Antibody Fv designs against a LAMTOR5-like protein

The target is the ragulator complex protein LAMTOR5-like from Comatulida, possibly a single domain of it: MEGELDIQLDKTMNAPGVTGVICTDQQGLCLGVKGESLSQSAGLVTGLAQQAALLSSDGSKVPVVCLEYEKGNILIKSEKGVSMAVRKVKL

The starting Fv has these VH and VL sequences: VH: QVQLQESGPGLVKPSETLSVTCTVSGGSISSFTDDWGWIRQPPGKGLEWIGSINSFEFTLYNPSLKSRVTISVDTSKNQFSLKLSSVTAADTAVYYCARIGVTPLGSSHKRFFYFFDHWGQGTLVTVSS VL: DIQMTQSPSTLSASVGDSVTITCRASQSISIALAWYQQKPGKAPKLLIYKASTLQSGVPSRFSGSGSGTEFTLTISSLQPDDFATYYCQQSSGYTYTFGQGTKLEIK

The predicted pose of the binder on its target:
Amino acid sequence: MEGELDIQLDKTMNAPGVTGVICTDQQGLCLGVKGESLSQSAGLVTGLAQQAALLSSDGSKVPVVCLEYEKGNILIKSEKGVSMAVRKVKL
Amino acid sequence: QVQLQESGPGLVKPSETLSVTCTVSGGSISSFTDDWGWIRQPPGKGLEWIGSINSFEFTLYNPSLKSRVTISVDTSKNQFSLKLSSVTAADTAVYYCARIGVTPLGSSHKRFFYFFDHWGQGTLVTVSS
Amino acid sequence: DIQMTQSPSTLSASVGDSVTITCRASQSISIALAWYQQKPGKAPKLLIYKASTLQSGVPSRFSGSGSGTEFTLTISSLQPDDFATYYCQQSSGYTYTFGQGTKLEIK
């Protein structure tokens, strides 16, 4: 589990433009973080993902929260009790 | 076991848009761990990668096709789709969808190798008047 | 932009033979190489990834070796089911490139 998560975070960091990634549990506890620090946002990441899931009337849909900024995006989603946020720069 | 099935139009007229959909079963397209890809093979010829998409909808495209290709996901149907615009006879091919596996190339986790570990059966799309 | 060149383009052999197929990369890809088998009318099937790691369910008569720019797929004791086209593939540059294929034909 721990080694597999670390590999997944590093894979995510390898995608073009990605500068940071964080993974959290259902309670907002940081399970792992790489790159530009998102660790101070663990609870907010979890809360945003959970609230976004409640907006879906179809339980099979998995929403992605996109926070758009001048220099890039933060993308947040949940899967099976785990939330992940990815910071990505534009072009 | 992950299974993939392509569904396409069979025949497309020149200059129109080719569209193929891949339905995934035995796995979730929204999984953080998996990437998904499109590959084509003109009759009697080799394999050509078209592009890929991950669970955050980040796309990578073959530079030779990038101006004409769009890959998208529909998580509610557990599907991902390929659109290729402005087609010609050169775009006649069997279109495959695939799951992209990943492995690190060393203990530092700074480099990764991506490969196609599960393939659909393919669907022929012919571009003809 | 990494080109993959396979040799030979066609190979004739008999059941029971051992054969070797070569894949050369235009620049070093470390061990970032996979081998696929494709039978007529069928999708490709993954045989080997990371140059030498055998995919689950693939017979041990298939083996891969190499690193850097030169890679080989060896099939020992050929079976009738092994006559097919073989492709190598790399992905170390944010693009995926296949070799042109090697057709293994029954003699």

The site spans a helix from D6 to N14, the loop after it containing A15 and P16, and strand residues between L75 and K88. The heavy chain makes most of the contacts. Binder residues carry H: or L: for heavy or light chain, target residues have no prefix, and numbering is sequential along each chain. All structures are computed, and all effects on binding are predictions untested by experiment. Each candidate is built on and compared with the working design, the best so far.

The first candidate is H:F56Q/H:F58A/H:L60A, in CDR-H2. H:F56 lies against L75, K77, M84 and V86, H:F58 against L75, V86 and K88, and H:L60 against P16. The result is a large predicted loss, with no reliable binding pose. Stripping so much nonpolar surface probably leaves the hydrophobic strand residues uncovered, though no single swap can be blamed.

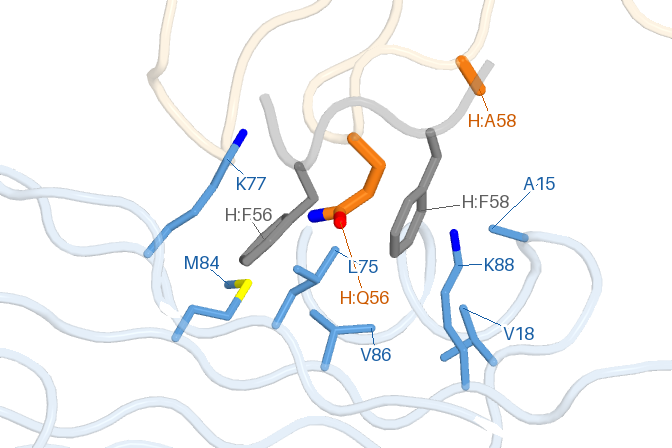
H:F56Q and H:F58A are shown near L75, M84, V86 and K88, with old side chains gray, new ones orange and target residues blue. The close-ups each come from a single predicted structure, whose polar contacts are dashed; only those that persist from model to model count as bonds in the text.

Next comes H:S30F/H:F32H/L:Y94S. In CDR-H1, H:S30 touches V62 and hydrogen-bonds to K77 and E79, while H:F32 rests on K77, S78, E79, V82 and M84. L:Y94, in CDR-L3, meets P16 and bonds to the N14 backbone. Together the swaps bring a predicted loss. H:F30 reaches V64 but drops the E79 bond, H:H32 leaves V82 and M84, and L:S94 makes no lasting contact. Any of these could contribute.

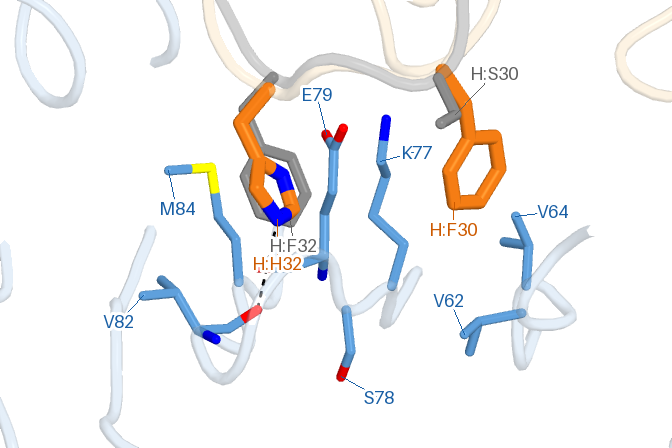
H:F32H and H:S30F are shown with V62, V64, K77, E79, V82 and M84.

H:T33S removes a methyl group from a residue that touches Q8 and bonds to K11 through its backbone. Predicted binding is essentially unchanged. Serine keeps the backbone bond and gives up the Q8 contact, which appears to matter little.

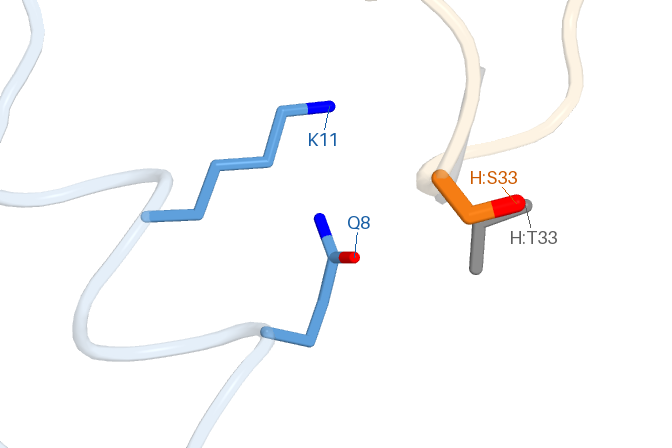
H:T33S is shown beside Q8 and K11.

L:Y94F takes the hydroxyl off the tyrosine that touches P16 and bonds to the N14 backbone. The prediction hardly moves. The ring now rests on N14, suggesting that the bond is dispensable or that the new packing offsets it.

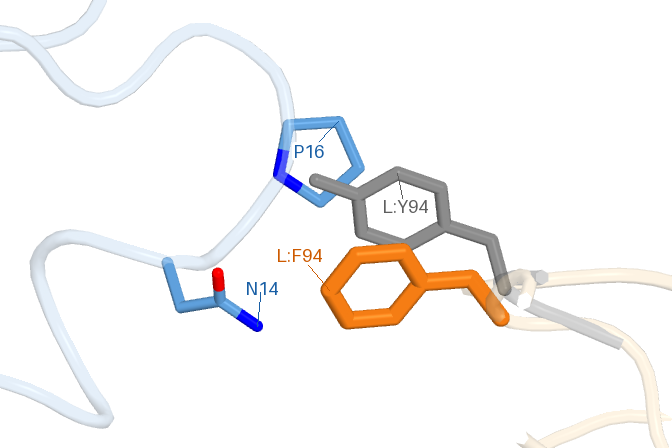
L:Y94F is shown beside N14 and P16.

H:F112K replaces a CDR-H3 ring lying along the helix at D10, K11 and N14. A large predicted loss follows, and the complex has no dependable pose. Lysine might seem a partner for D10, but it likely sacrifices flat packing surface while bringing positive charge close to K11.

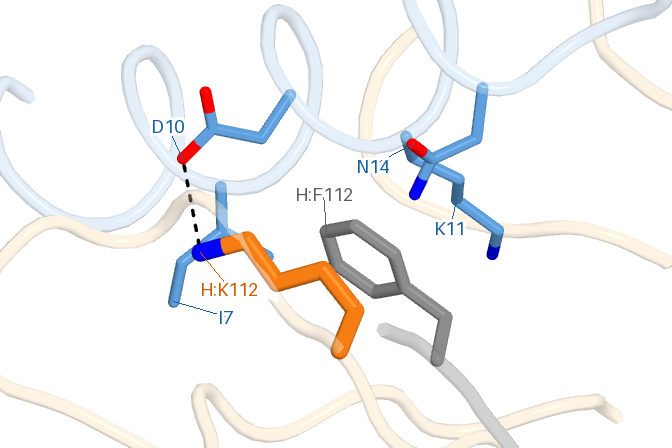
H:F112K is shown with I7, D10, K11 and N14.

H:F58T puts a small polar residue in place of the ring against L75, V86 and K88. This gives a predicted gain and enters the working design. Threonine touches A15 and hydrogen-bonds to K88, while H:F56 adds contact with T12 and a backbone bond to K88. The smaller side chain may let the loop settle closer to the target.

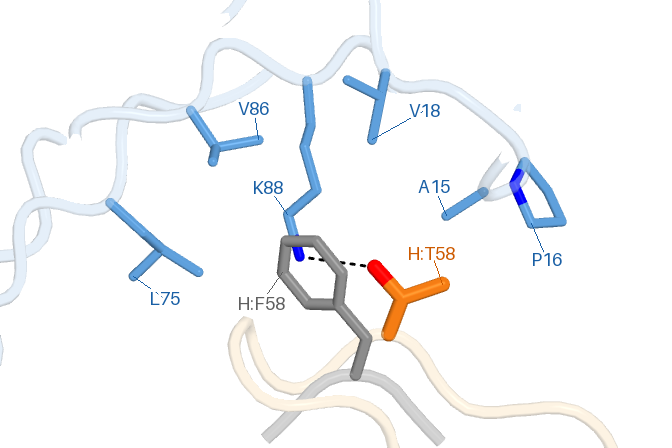
H:F58T is shown among A15, P16, L75, V86 and K88.

H:S31R lengthens a residue that only grazes K77 and E79. The outcome is neither a predicted gain nor a loss. Arginine forms a salt bridge with E79, but the cost of desolvating and ordering a flexible charged side chain may cancel the benefit.

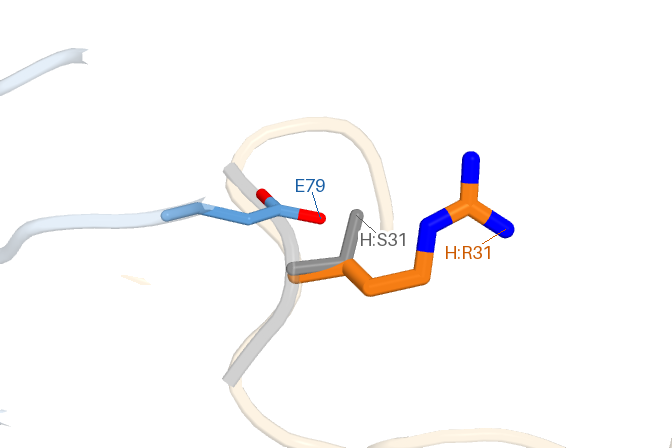
H:S31R is shown beside E79.

H:S31H/H:F32L/H:V102L alters the peripheral H:S31, the H:F32 ring spread over K77 to E79, V82 and M84, and the CDR-H3 valine touching K11. The predicted loss is large. No trustworthy pose emerges, so contacts cannot explain the result or single out a swap.

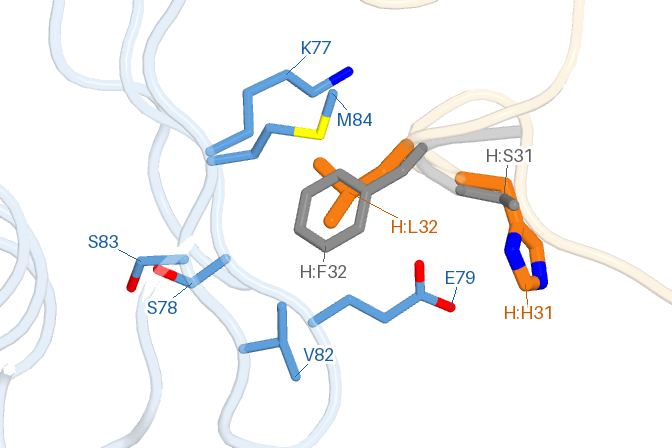
H:F32L and H:S31H are shown near K77, S78, E79, V82 and M84.

H:F112K returns, now alongside H:T58, again replacing the ring on D10, K11 and N14. Once more there is a large predicted loss with no reliable pose. The improved CDR-H2 apparently cannot compensate for lysine at this helix position.

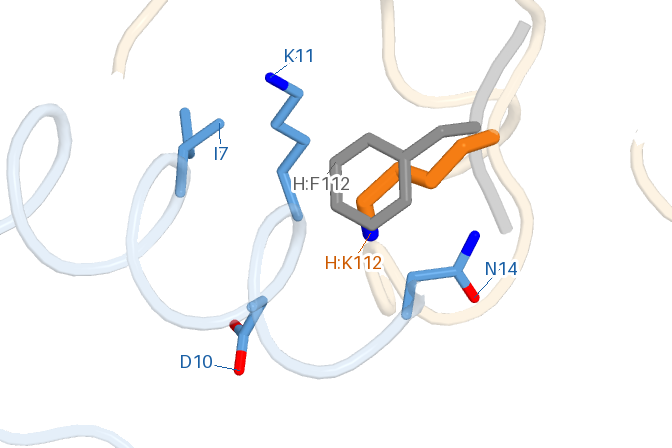
H:F112K, laid onto the earlier design's pose, is shown with I7, D10, K11 and N14.

H:F112I exchanges the same ring on D10, K11 and N14 for a branched hydrocarbon. It produces a predicted loss, milder than with lysine. Isoleucine reaches only D10, and among other shifts, the bonds from H:H109 to D10 and H:F56 to K88 disappear. Hydrophobicity alone seems insufficient here, and the breadth of the ring probably matters.

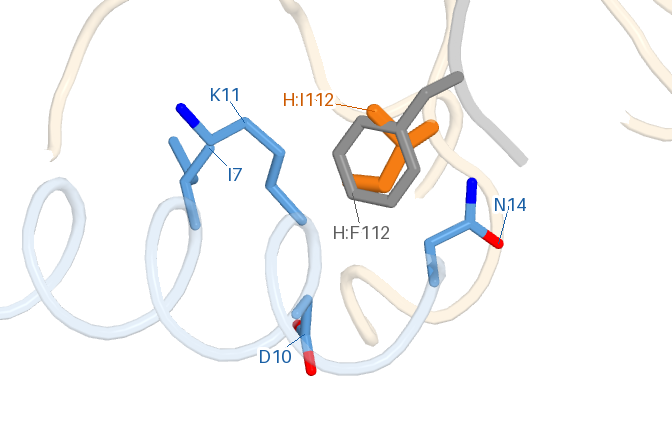
H:F112I is shown with I7, D10, K11 and N14.

H:V102W enlarges the valine whose only partner is K11. The candidate shows a predicted gain and becomes the working design. Tryptophan covers I7, Q8 and K11, and H:Y114 also meets K11, although H:T33 loses its backbone bond there. The broad indole likely fills space along the helix that valine cannot reach.

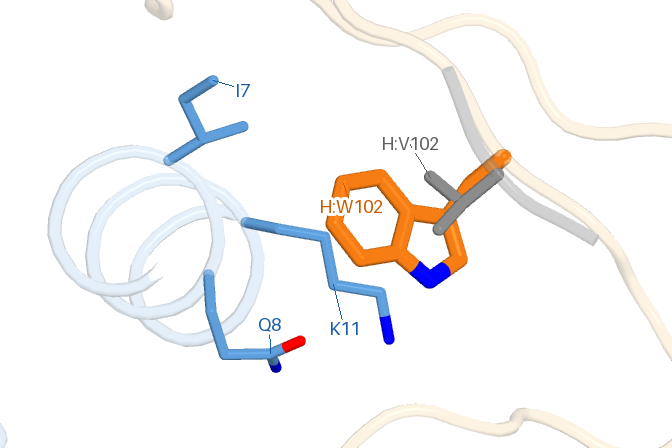
H:V102W is shown against I7, Q8 and K11.

H:K110P changes a CDR-H3 residue that merely brushes N14. Predicted binding stays level. Proline has no stable contact, H:R111 gains a salt bridge to D10, and H:H109 loses its hold on I7 and D10. The loop seems to trade one set of interactions for a comparable one.

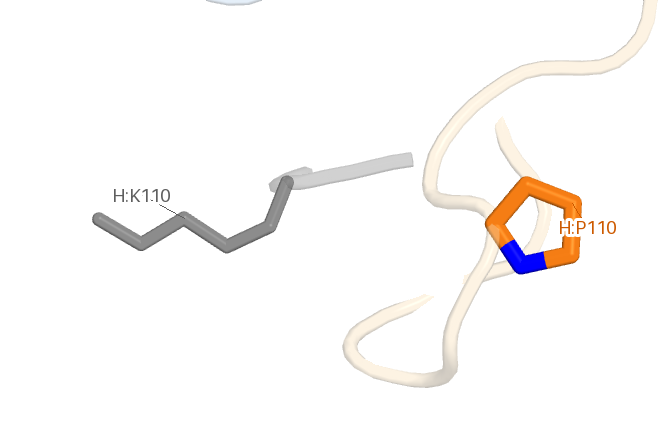
H:K110P is shown with the old binder laid onto the new pose and no target residue near enough to draw.

In H:S30G/H:F32L/L:Y94F, the original serine bonds to K77 through its backbone, the phenylalanine covers the strand patch around V82 and M84, and the tyrosine engages N14 and P16. There is no appreciable predicted change. Glycine keeps the backbone bond, leucine retains K77, E79 and M84, and L:F94 lies against N14, A15 and P16. Leucine is thus tolerated at H:32 in this setting, so it need not be the cause of the earlier loss.

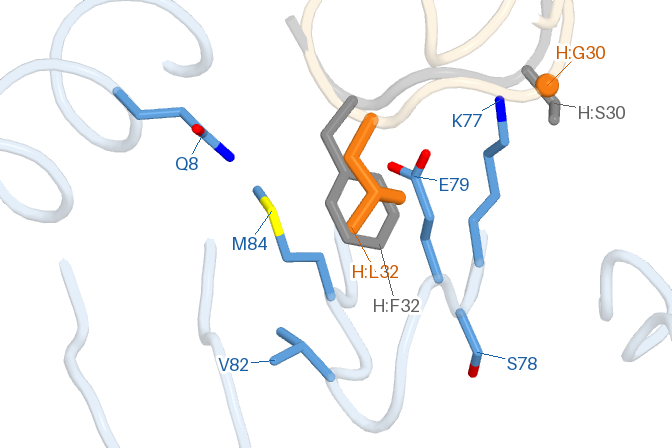
H:F32L and H:S30G are shown with Q8, K77, E79, V82 and M84.

H:T33S is tried again, with the threonine now touching only Q8. The prediction again holds steady. Serine just skims Q8 and K11, consistent with a minor role for the methyl group.

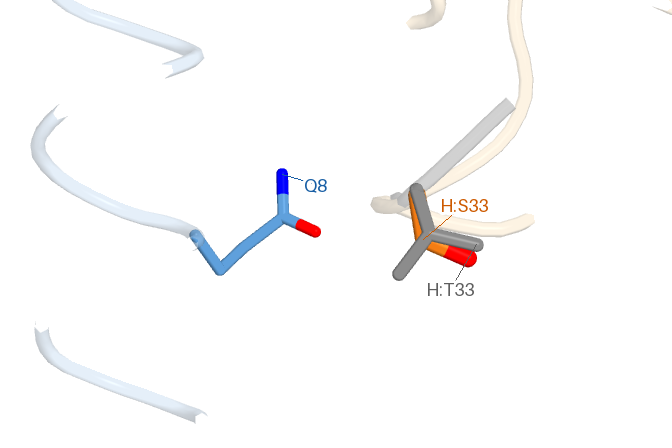
H:T33S is shown beside Q8.

H:T58H replaces the threonine that touches A15 and P16 and bonds to K88. A predicted loss results. Histidine keeps the packing but bonds to the P16 backbone instead, and H:F56 also loses its K88 bond. Like phenylalanine, this ring may be too bulky for the loop to engage K88 closely.

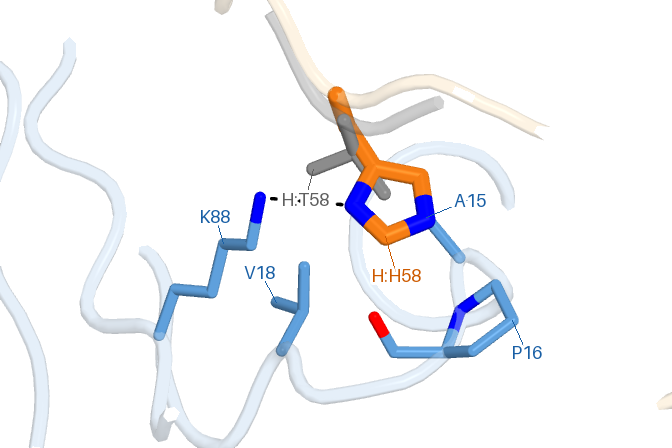
H:T58H is shown with A15, P16, V18 and K88.

H:S31Y/H:E57A/H:L60Y changes a serine at the fringe of K77 and E79, a glutamate at the fringe of L75 and K88, and the leucine on P16. The combination yields a predicted loss. H:Y31 scarcely reaches the target, H:A57 makes no lasting contact, and H:Y60 stays on P16. Elsewhere H:T58 leaves A15 and H:F32 loses a backbone bond to Q8, while H:T33 regains K11. These mixed shifts identify no clear cause.

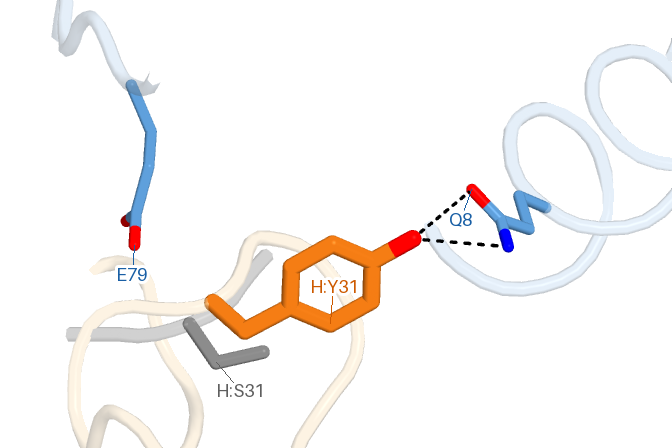
H:S31Y is shown near Q8 and E79.

H:I29W/H:N54D/H:S55A alters an isoleucine with no stable target contact, an asparagine grazing K11 and A15, and a serine whose backbone bonds to K77. The set delivers a predicted gain and is carried forward. All three positions keep much the same contacts. H:T33 recovers its K11 bond, while H:S30, H:F32 and H:Y114 each give up an interaction. The contacts do not explain the gain. Attraction between H:D54 and K11 or better loop support is possible, but no swap is tested alone.

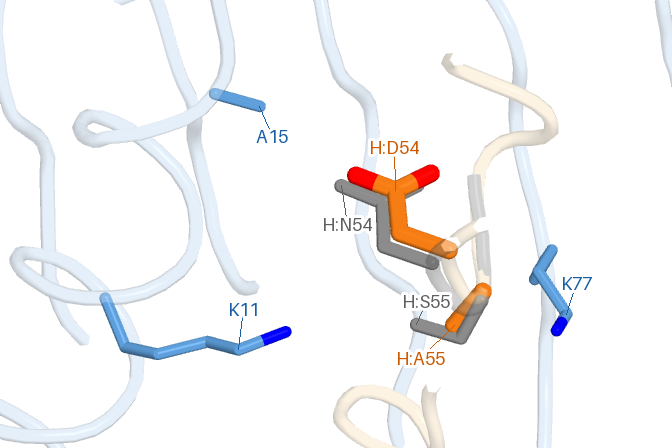
H:N54D and H:S55A are shown with K11, A15 and K77.

The best design overall carries H:I29W/H:N54D/H:S55A/H:F58T/H:V102W and shows a large predicted gain over the start, with a confidently modeled interface: VH: QVQLQESGPGLVKPSETLSVTCTVSGGSWSSFTDDWGWIRQPPGKGLEWIGSIDAFETTLYNPSLKSRVTISVDTSKNQFSLKLSSVTAADTAVYYCARIGWTPLGSSHKRFFYFFDHWGQGTLVTVSS VL: DIQMTQSPSTLSASVGDSVTITCRASQSISIALAWYQQKPGKAPKLLIYKASTLQSGVPSRFSGSGSGTEFTLTISSLQPDDFATYYCQQSSGYTYTFGQGTKLEIK

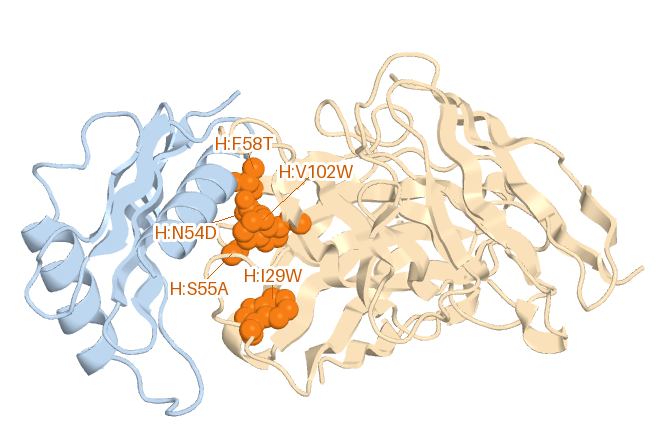
The whole final complex is shown with the target pale blue, the binder pale orange and side chains that differ from the start as orange spheres.

The predictions favor broad aromatic side chains along the target helix, with tryptophan at H:102 over I7, Q8 and K11, and phenylalanine at H:112 over D10, K11 and N14. Over the strands, they favor nonpolar cover of M84 and its neighbors by H:F32 and H:F56, although neither is tested alone and leucine can serve at H:32 in one combination. At H:58, a small hydrogen-bonding threonine that reaches K88 does better than either ring tried. The final model also retains the H:D35 salt bridge to K11 and the H:H109 bonds to D6 and D10, and H:I29W/H:N54D/H:S55A is best kept as a set.

The predictions leave some freedom at H:33, H:110 and L:94, and offer no reward for a salt bridge from H:31. They argue against lysine or isoleucine at H:112, bulky rings at H:58, and stripping the hydrophobic side chains from CDR-H2 all at once.